The target is the division plane positioning ATPase MipZ from Enterobacteriaceae.

Target sequence: MAILAVGNGKGGVGKTTTSFNIVCELKPQRVIDIDISGGISICNNFRDDGKKLPITIPQTTEELIELLKTGDEPDSLVIVDCGGFDSQFTRIALAAADLIIAPTNETFFDLVGAREFNQTLQEISQQVGREIYGHMFFCKVPASKKHYPNMQDMVEHSTNLKLLESRVSALNEHHINQFRGLGVTELPATAYSRAGKEIRALCAEIKSLLQHQ

Starting binder: MRDWAAVFAPDDDEEIYRKARKHLRLKIARVWLLLFTRNANTEKNRRIVEVLKRAVREHAKEEARARQ

A model of the two together, with the target as the first chain:
């Protein structure tokens, strides 16, 4: 039983595509869409009616809290696709989560975003009396590039950030099935591509971290 | 609920603690701490925050033991 929060990154970092691919691979019992864009809910609308993912957009704090309780059932998983860090809904999700992941790239504004995220996690940690960590991962990056010294240094010197091993490359296969409402791992043509392998590796890392929580 | 104190009114500190410990399996007590900290403007609300902090700390100790 677990709650995974997918934190917001800088615009254009590929959060919606990656969040949708994670949801399609992990197949959680509940998905809570609190990103103002509603991108994963839009993707879900393209799925066949008998195959809709259990995605809900809460309208109130009370509804959000009730949806989060689903994660307490044995072997259950709740995934929250978060919005901006100044959002009360996002802060509630971060406080409740067993694992928090967030996409990042290497730009100056990704570094600014990571610093703001670390500050938000510090504030929430003080408010709830427990240290809460955000697990960053490189997203929408060139497949061949391995070293990102500025972001790696930022995360290493941040009290409430960690860095995942998994990365999500800038590959068309990550989003090409969205017109069918499908994730990269849901069709054979993309499931065994590099993009499909990246999402399975990321989801395996997520499961490992949730099991050792 | 905009008046989060109503969640625990008229509970005393021990009853608040028991409810908070029950809900830590549900991860909701951390959400209550987040919400109550914004309203820690009265002595009652500050007491609720301290009781909730105690519950969260004791739960963390239980989790640490369970991993051994």
């Amino acid at each position: 039983m677990a709650i995974l929060a997918v934190g917001n990154g800088k615009g254009g970092v590929g959060k919606t595509t990656t969040s949708f691919n994670i949801v399609c691979e992990l197949k959680p019992q509940r998905v809570i869409d609190i990103d103002i864009s509603g991108g994963i809910s839009i993707c879900n609308n393209f799925r066949d009616d008998g195959k809709k993912l259990p995605i809900t957009i809460p309208q109130t704090t009370e509804e959000l809290i009730e949806l989060l309780k689903t994660g307490d059932e044995p072997d259950s998983l709740v995934i929250v696709d978060c919005g901006g860090f100044d959002s009360q809904f996002t802060r509630i999700a971060l406080a409740a989560a067993d694992l928090i992941i967030a996409p990042t790239n290497e730009t100056f504004f990704d570094l600014v975003g990571a610093r703001e995220f670390n500050q938000t996690l510090q504030e929430i940690s003080q408010q709830v009396g427990r240290e809460i960590y955000g697990h960053m991962f490189f997203c929408k990056v060139p497949a061949s590039k391995k070293h990102y010294p500025n972001m790696q240094d930022m995360v290493e010197h941040s009290t409430n950030l960690k860095l995942l091993e998994s990365r999500v490359s800038a590959l068309n296969e990550h989003h090409i099935n969205q017109f069918r409402g499908l994730g990269v791992t849901e069709l054979p043509a993309t499931a065994y591509s590099r993009a499909g392998k990246e999402i399975r590796a990321l989801c395996a890392e997520i499961k490992s971290l949730l099991q050792h929580q | 609920m905009r008046d989060w104190a109503a969640v625990f009114a008229p509970d005393d500190d021990e009853e608040i603690y028991r409810k908070a410990r029950k809900h830590l399996r549900l991860k909701i007590a951390r959400v209550w701490l987040l919400l109550f900290t914004r309203n820690a403007n009265t002595e009652k609300n500050r007491r609720i925050v301290e009781v909730l902090k105690r519950a969260v700390r004791e739960h963390a100790k239980e989790e640490a033991r369970a991993r051994q």

Nothing here is measured in a lab: the structures are predicted, and each outcome is judged by a computed score for the interface.

## Step 1: R30P

We begin in the binder's third helix with R30P, which is inferior to the starting design by the score. Arg30 hydrogen-bonds to the target backbone at Ala95 and Ala96 and rests against Val128 and Arg130. With proline, the binder cannot be placed reliably. Proline lacks both arginine's reach and the backbone NH a helix relies on, so either loss could matter. The starting design remains our baseline.

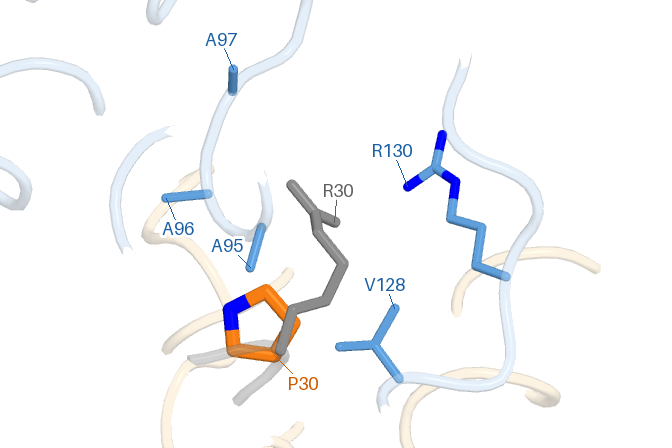
R30P overlaid on the earlier pose near target Ala95, Ala96, Val128 and Arg130, with the old side chain gray, the new one orange and target residues blue. Here and below, any dashes link polar atoms that lie close in one sampled model; the text counts only contacts that most of the models share.

## Step 2: W4Y

Next comes W4Y in the first helix, and by the score it is far superior. Trp4 lies against target Thr61 and Ile65, whereas Tyr4 only grazes Gln88. Elsewhere, binder Arg25, Trp32 and Leu34 gain contacts with target Asp72, Ile65 and Val128, respectively, while Arg30's hydrogen bond to Ala95 is among the losses. Perhaps the smaller ring lets the binder settle differently. This becomes the baseline.

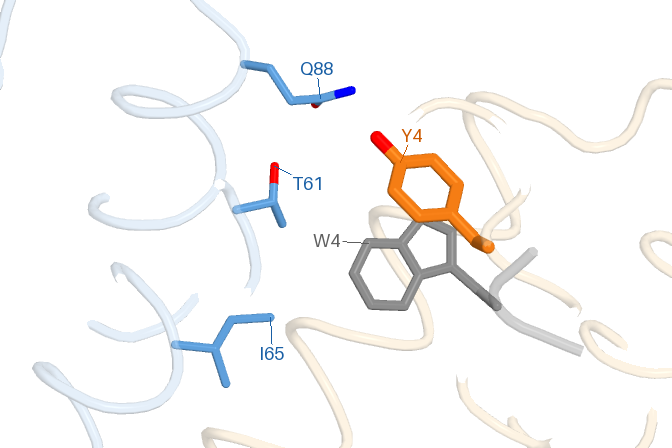
W4Y beside target Thr61, Ile65 and Gln88.

## Step 3: L35V

Back in the third helix, L35V gives an inferior score. Leu35 touches target Gln88 and Ile92, and valine keeps only Ile92. It may be too short for the site, and it is generally less comfortable in a helix. We keep leucine.

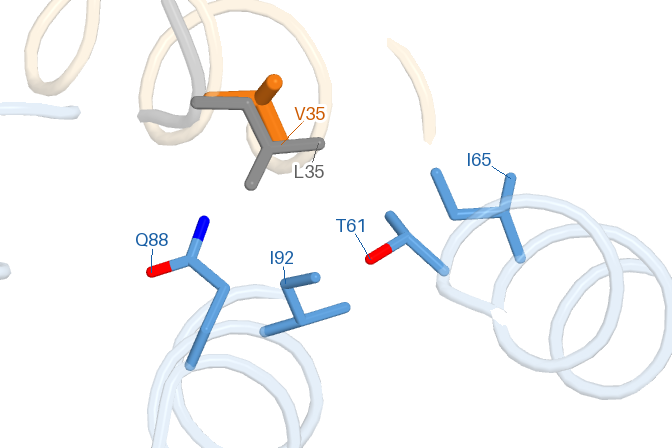
L35V with target Thr61, Ile65, Gln88 and Ile92.

## Step 4: R2F

R2F, in the binder's opening loop, scores as far inferior and is set aside. Arg2 has no consistent target partner, yet with phenylalanine the prediction finds no dependable arrangement for the complex. The contacts do not tell us why.

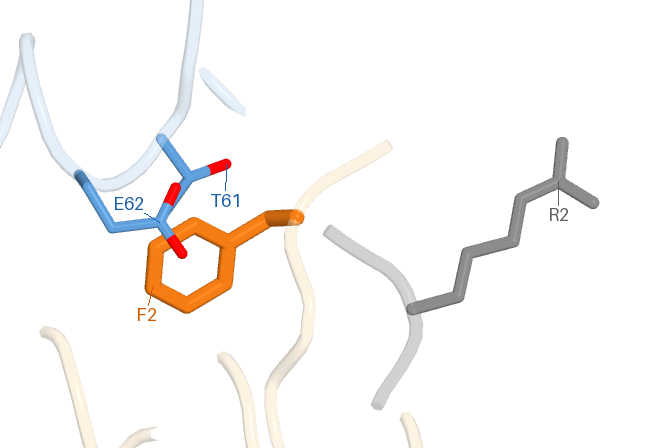
R2F superimposed on the earlier pose, near target Thr61 and Glu62.

## Step 5: L24I/R30H

The pair L24I/R30H is inferior by the score. Neither leucine nor isoleucine at loop position 24 steadily engages the target. His30 still meets target Val128 and Arg130, and it removes a close approach of two positive charges. That relief brings no net gain, though we cannot assign the loss to either substitution. Neither is kept.

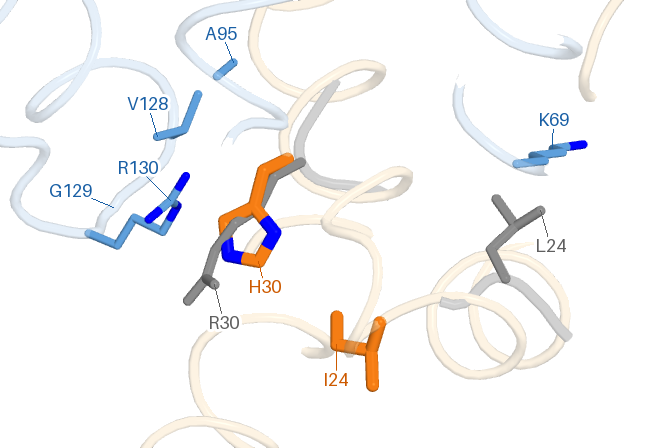
L24I/R30H with target Lys69, Ala95, Val128 and Arg130.

## Step 6: V56L

In the fourth helix, V56L comes out far inferior to the baseline. Valine and leucine both just brush target Val128, so the contacts leave this large drop unexplained. Valine stays.

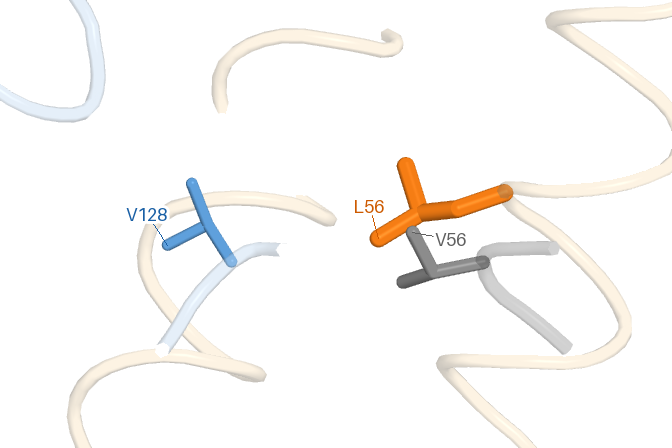
V56L next to target Val128.

## Step 7: R2F/R25N

Now take two loop substitutions together, R2F/R25N: the score rates them far superior. Arg25 leans on target Asp72, while Asn25 hydrogen-bonds to it. Phe2 only skims target Glu66, but binder Tyr4 gains a hydrogen bond to Glu66 and contact with Ile65, and binder Met1 reaches target Glu63.

Notice that this variant differs from the one in step 4 only by R25N. Asparagine therefore makes the difference when Phe2 is present, perhaps because its short amide is well placed for the carboxylate. Whether Phe2 helps here is unknown. Both enter the baseline.

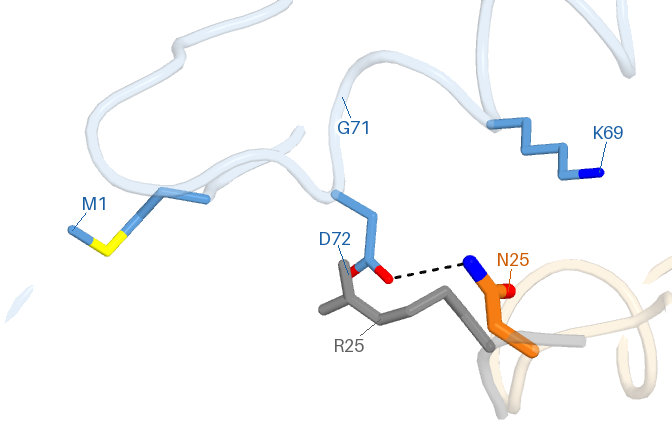
R25N with target Met1, Lys69, Gly71 and Asp72.

## Step 8: K27E

K27E reverses a charge in the third helix, and the result is far inferior by the score. Lys27 forms a salt bridge with target Asp98; with glutamate, no trustworthy placement emerges. An acid facing target Asp98 and nearby Asp72 is probably repelled. The baseline stands.

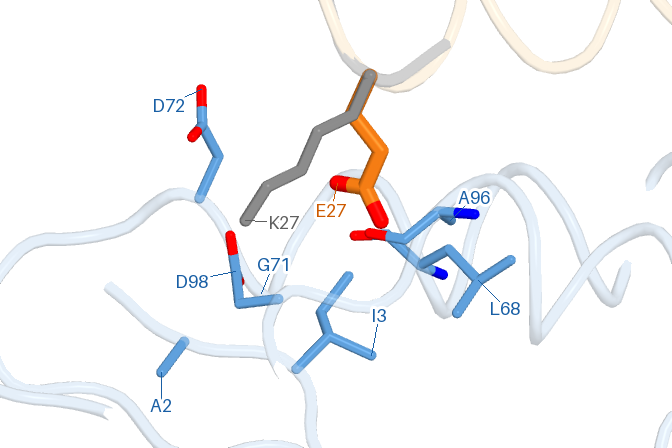
K27E laid over the earlier pose, among target Ile3, Asp72, Ala96 and Asp98.

## Step 9: R38D

Further along that helix, R38D earns a far inferior score. Arg38 sits near the like charge of target Arg91, and aspartate turns this into a salt bridge while hydrogen-bonding to target Gln127. However, binder Met1 loses target Glu62 and Glu63, and Tyr4 loses Ile65. The attractive local pairing may come at the expense of the wider fit, and we retain Arg38.

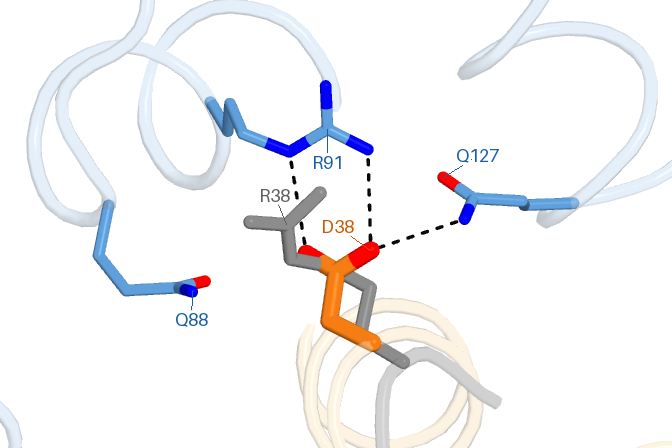
R38D with target Gln88, Arg91 and Gln127.

## Step 10: L34E

By the score, L34E is far inferior. Leu34, on the third helix, nestles among target Arg91, Ile92, Ile124 and Gln127, and the glutamate variant has no reliable docked position. Burying a charge beside two isoleucines is likely too costly, even with an arginine nearby. Leucine remains.

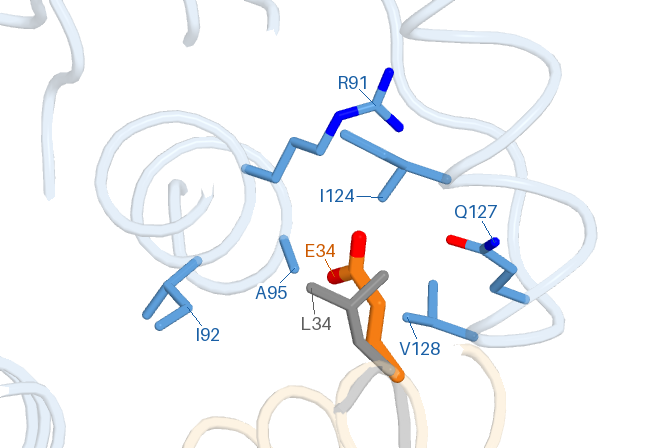
L34E placed on the earlier pose, surrounded by target Arg91, Ile92, Ile124 and Gln127.

## Step 11: V31F/T37N

V31F/T37N, both in the third helix, proves far inferior by the score and is dropped. Val31 fits against target Ile65, Ile92 and Ala96, while Thr37 touches Gln127. With the substitutions, the binder's placement becomes uncertain. Phenylalanine may overcrowd that hydrophobic patch, but we cannot separate its effect from asparagine's.

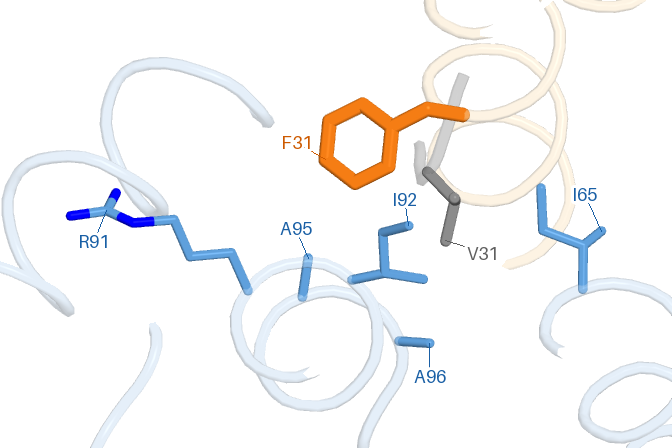
V31F with target Ile65, Ile92 and Ala96.

## Step 12: L35F

With L35F, the score is inferior to the baseline's. The ring keeps leucine's contact with target Gln88 but exchanges Ile92 for Thr61. Binder His23 also loses a backbone hydrogen bond to target Lys69, and binder Ile28 and Leu33 part from target Leu68 and Val128. The added bulk seems to nudge the helix, and we do not carry it forward.

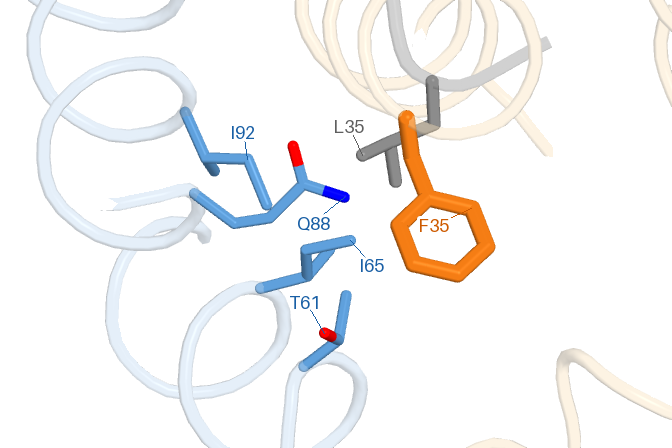
L35F near target Thr61, Gln88 and Ile92.

## Step 13: L35W

L35W puts a still larger ring there and is likewise inferior by the score. Tryptophan touches only target Gln88, and the same outlying contacts disappear as with phenylalanine. We stay with leucine, the only residue tried here that spans target Gln88 and Ile92, which may explain its advantage.

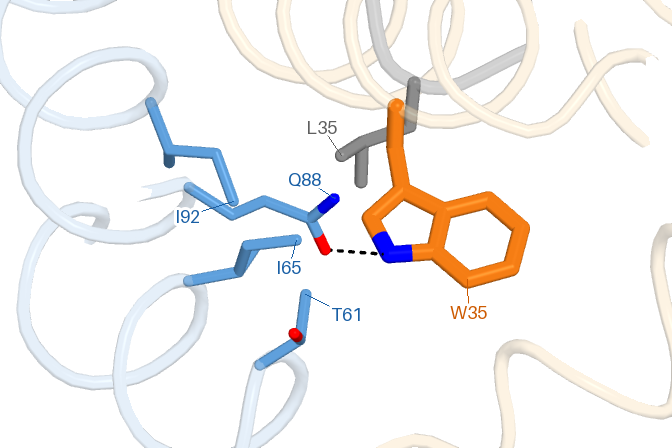
L35W alongside target Thr61, Ile65, Gln88 and Ile92.

## Step 14: L34I/R38P

The score marks L34I/R38P as far inferior. Compared with leucine, Ile34 gives up target Arg91 and Ile92 for Ala95 and Val128. Pro38 replaces the arginine near target Arg91 and makes no lasting contact. Altered packing, a helix disturbed by proline, or both could be responsible. Our baseline is unchanged.

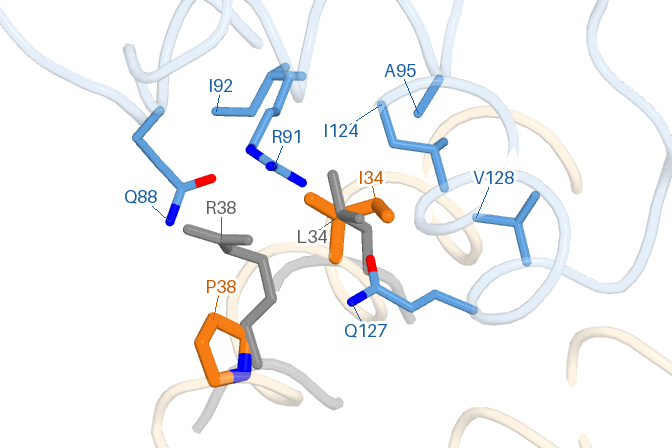
L34I/R38P with target Arg91, Ile92, Ala95, Ile124, Gln127 and Val128.

## Step 15: K27A

K27A trims a side chain to a methyl group and is far inferior by the score. The salt bridge to target Asp98 vanishes, the binder shifts, and its His23 and Asn25 lose their hydrogen bonds to target Lys69 and Asp72. Alanine adds no repulsion, which suggests that the long, positive side chain itself helps anchor the binder. We discard this variant.

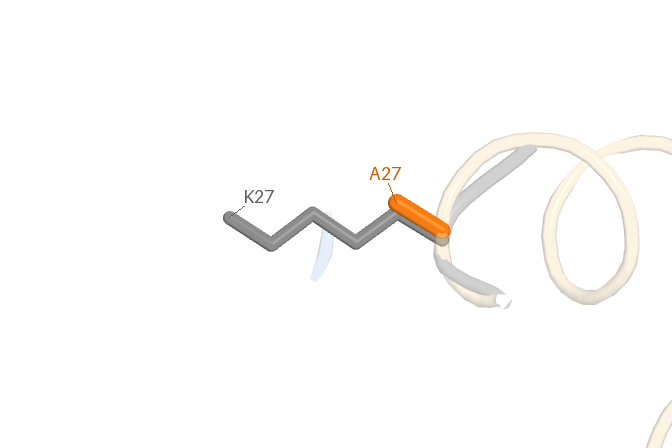
K27A with the old binder overlaid on the new pose and no target residue near enough to draw.

## Step 16: W32S

W32S, in the third helix, ranks as inferior by the score. Trp32 covers target Ile65, while serine finds no steady partner. Binder Tyr4 also loses its hydrogen bond to target Glu66, although Phe2 gains contacts with Glu66 and Lys69. A small polar group is presumably poor cover for isoleucine, and tryptophan stays.

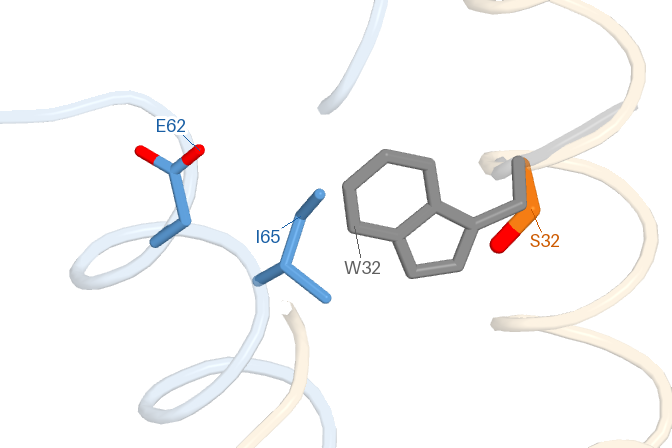
W32S near target Glu62 and Ile65.

## Step 17: K27R

K27R preserves the positive charge, and the score finds it superior. Where lysine bridges only to target Asp98, arginine pairs with both Asp72 and Asp98, hydrogen-bonds to the backbone of Ala96, and lies against Ile3. Its broad guanidinium group can serve several acceptors at once, which plausibly outweighs the loss of binder His23's hydrogen bond and of Ile28's contact with target Leu68. We adopt it as the baseline.

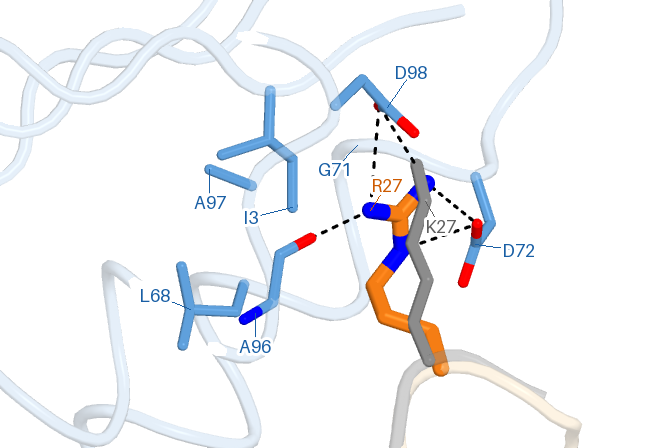
K27R among target Ile3, Asp72, Ala96 and Asp98.

## Step 18: R30W

R30W yields a design that is inferior by the score, so it is not kept. Like arginine, tryptophan rests on target Val128 and Arg130, now without the like charge, while binder Tyr4 loses its packing against target Glu66. The local contacts offer no clear explanation, but arginine's flexible, polar side chain may suit this spot better than a rigid ring.

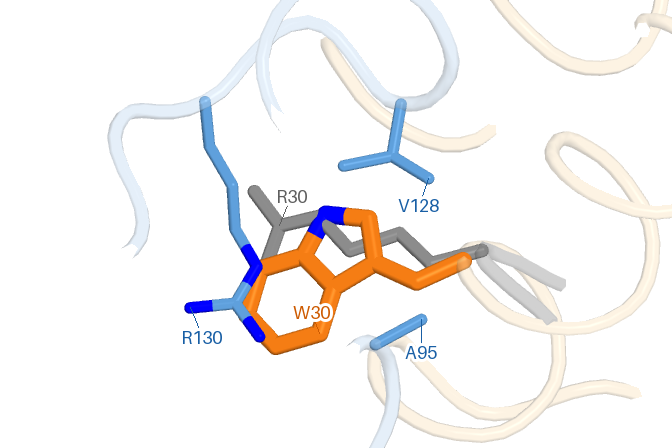
R30W with target Ala95, Val128 and Arg130.

## The design and its interface

The best design overall comes from step 17. It carries R2F/W4Y/R25N/K27R, is far superior to the start by the score, and has a confidently predicted interface.

Final binder: MFDYAAVFAPDDDEEIYRKARKHLNLRIARVWLLLFTRNANTEKNRRIVEVLKRAVREHAKEEARARQ

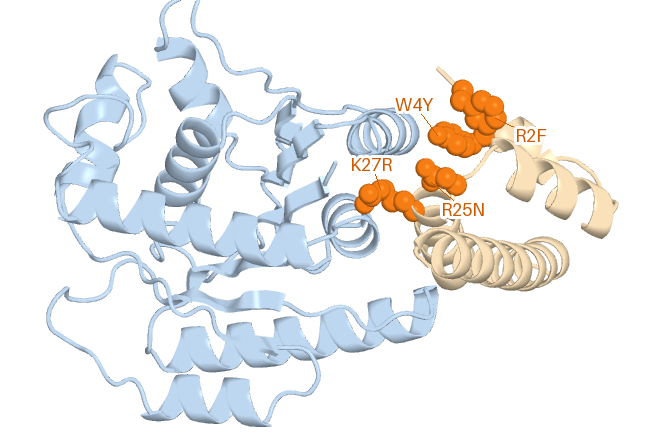
The whole final complex, with the target pale blue, the binder pale orange and the side chains that differ from the start as orange spheres.

So what does MipZ want from a binder? The predictions favor a helix with a closely fitted hydrophobic face. Binder Val31, Leu34 and Leu35 gather around target Ile92, and Ile28 and Trp32 cover Ile65. Leucine is preferred at 35 over both smaller and larger replacements, and tryptophan over serine at 32.

Beside that face, they favor a positive residue at binder position 27, best of all arginine reaching target Asp72 and Asp98. Asn25, tested only alongside Phe2, adds a hydrogen bond to Asp72. At binder position 4 they prefer tyrosine to tryptophan, and in the final model it hydrogen-bonds to target Glu66.

They argue against removing or reversing the binder's charge at 27, placing an acid at 34, or putting proline in the contact helix. Leucine at 56 is also disfavored, as, less certainly, is extra bulk at 31. And they favor keeping binder Arg30 and Arg38 despite the target arginines nearby, since every variant that replaces either is inferior by the score, even one that gains a salt bridge.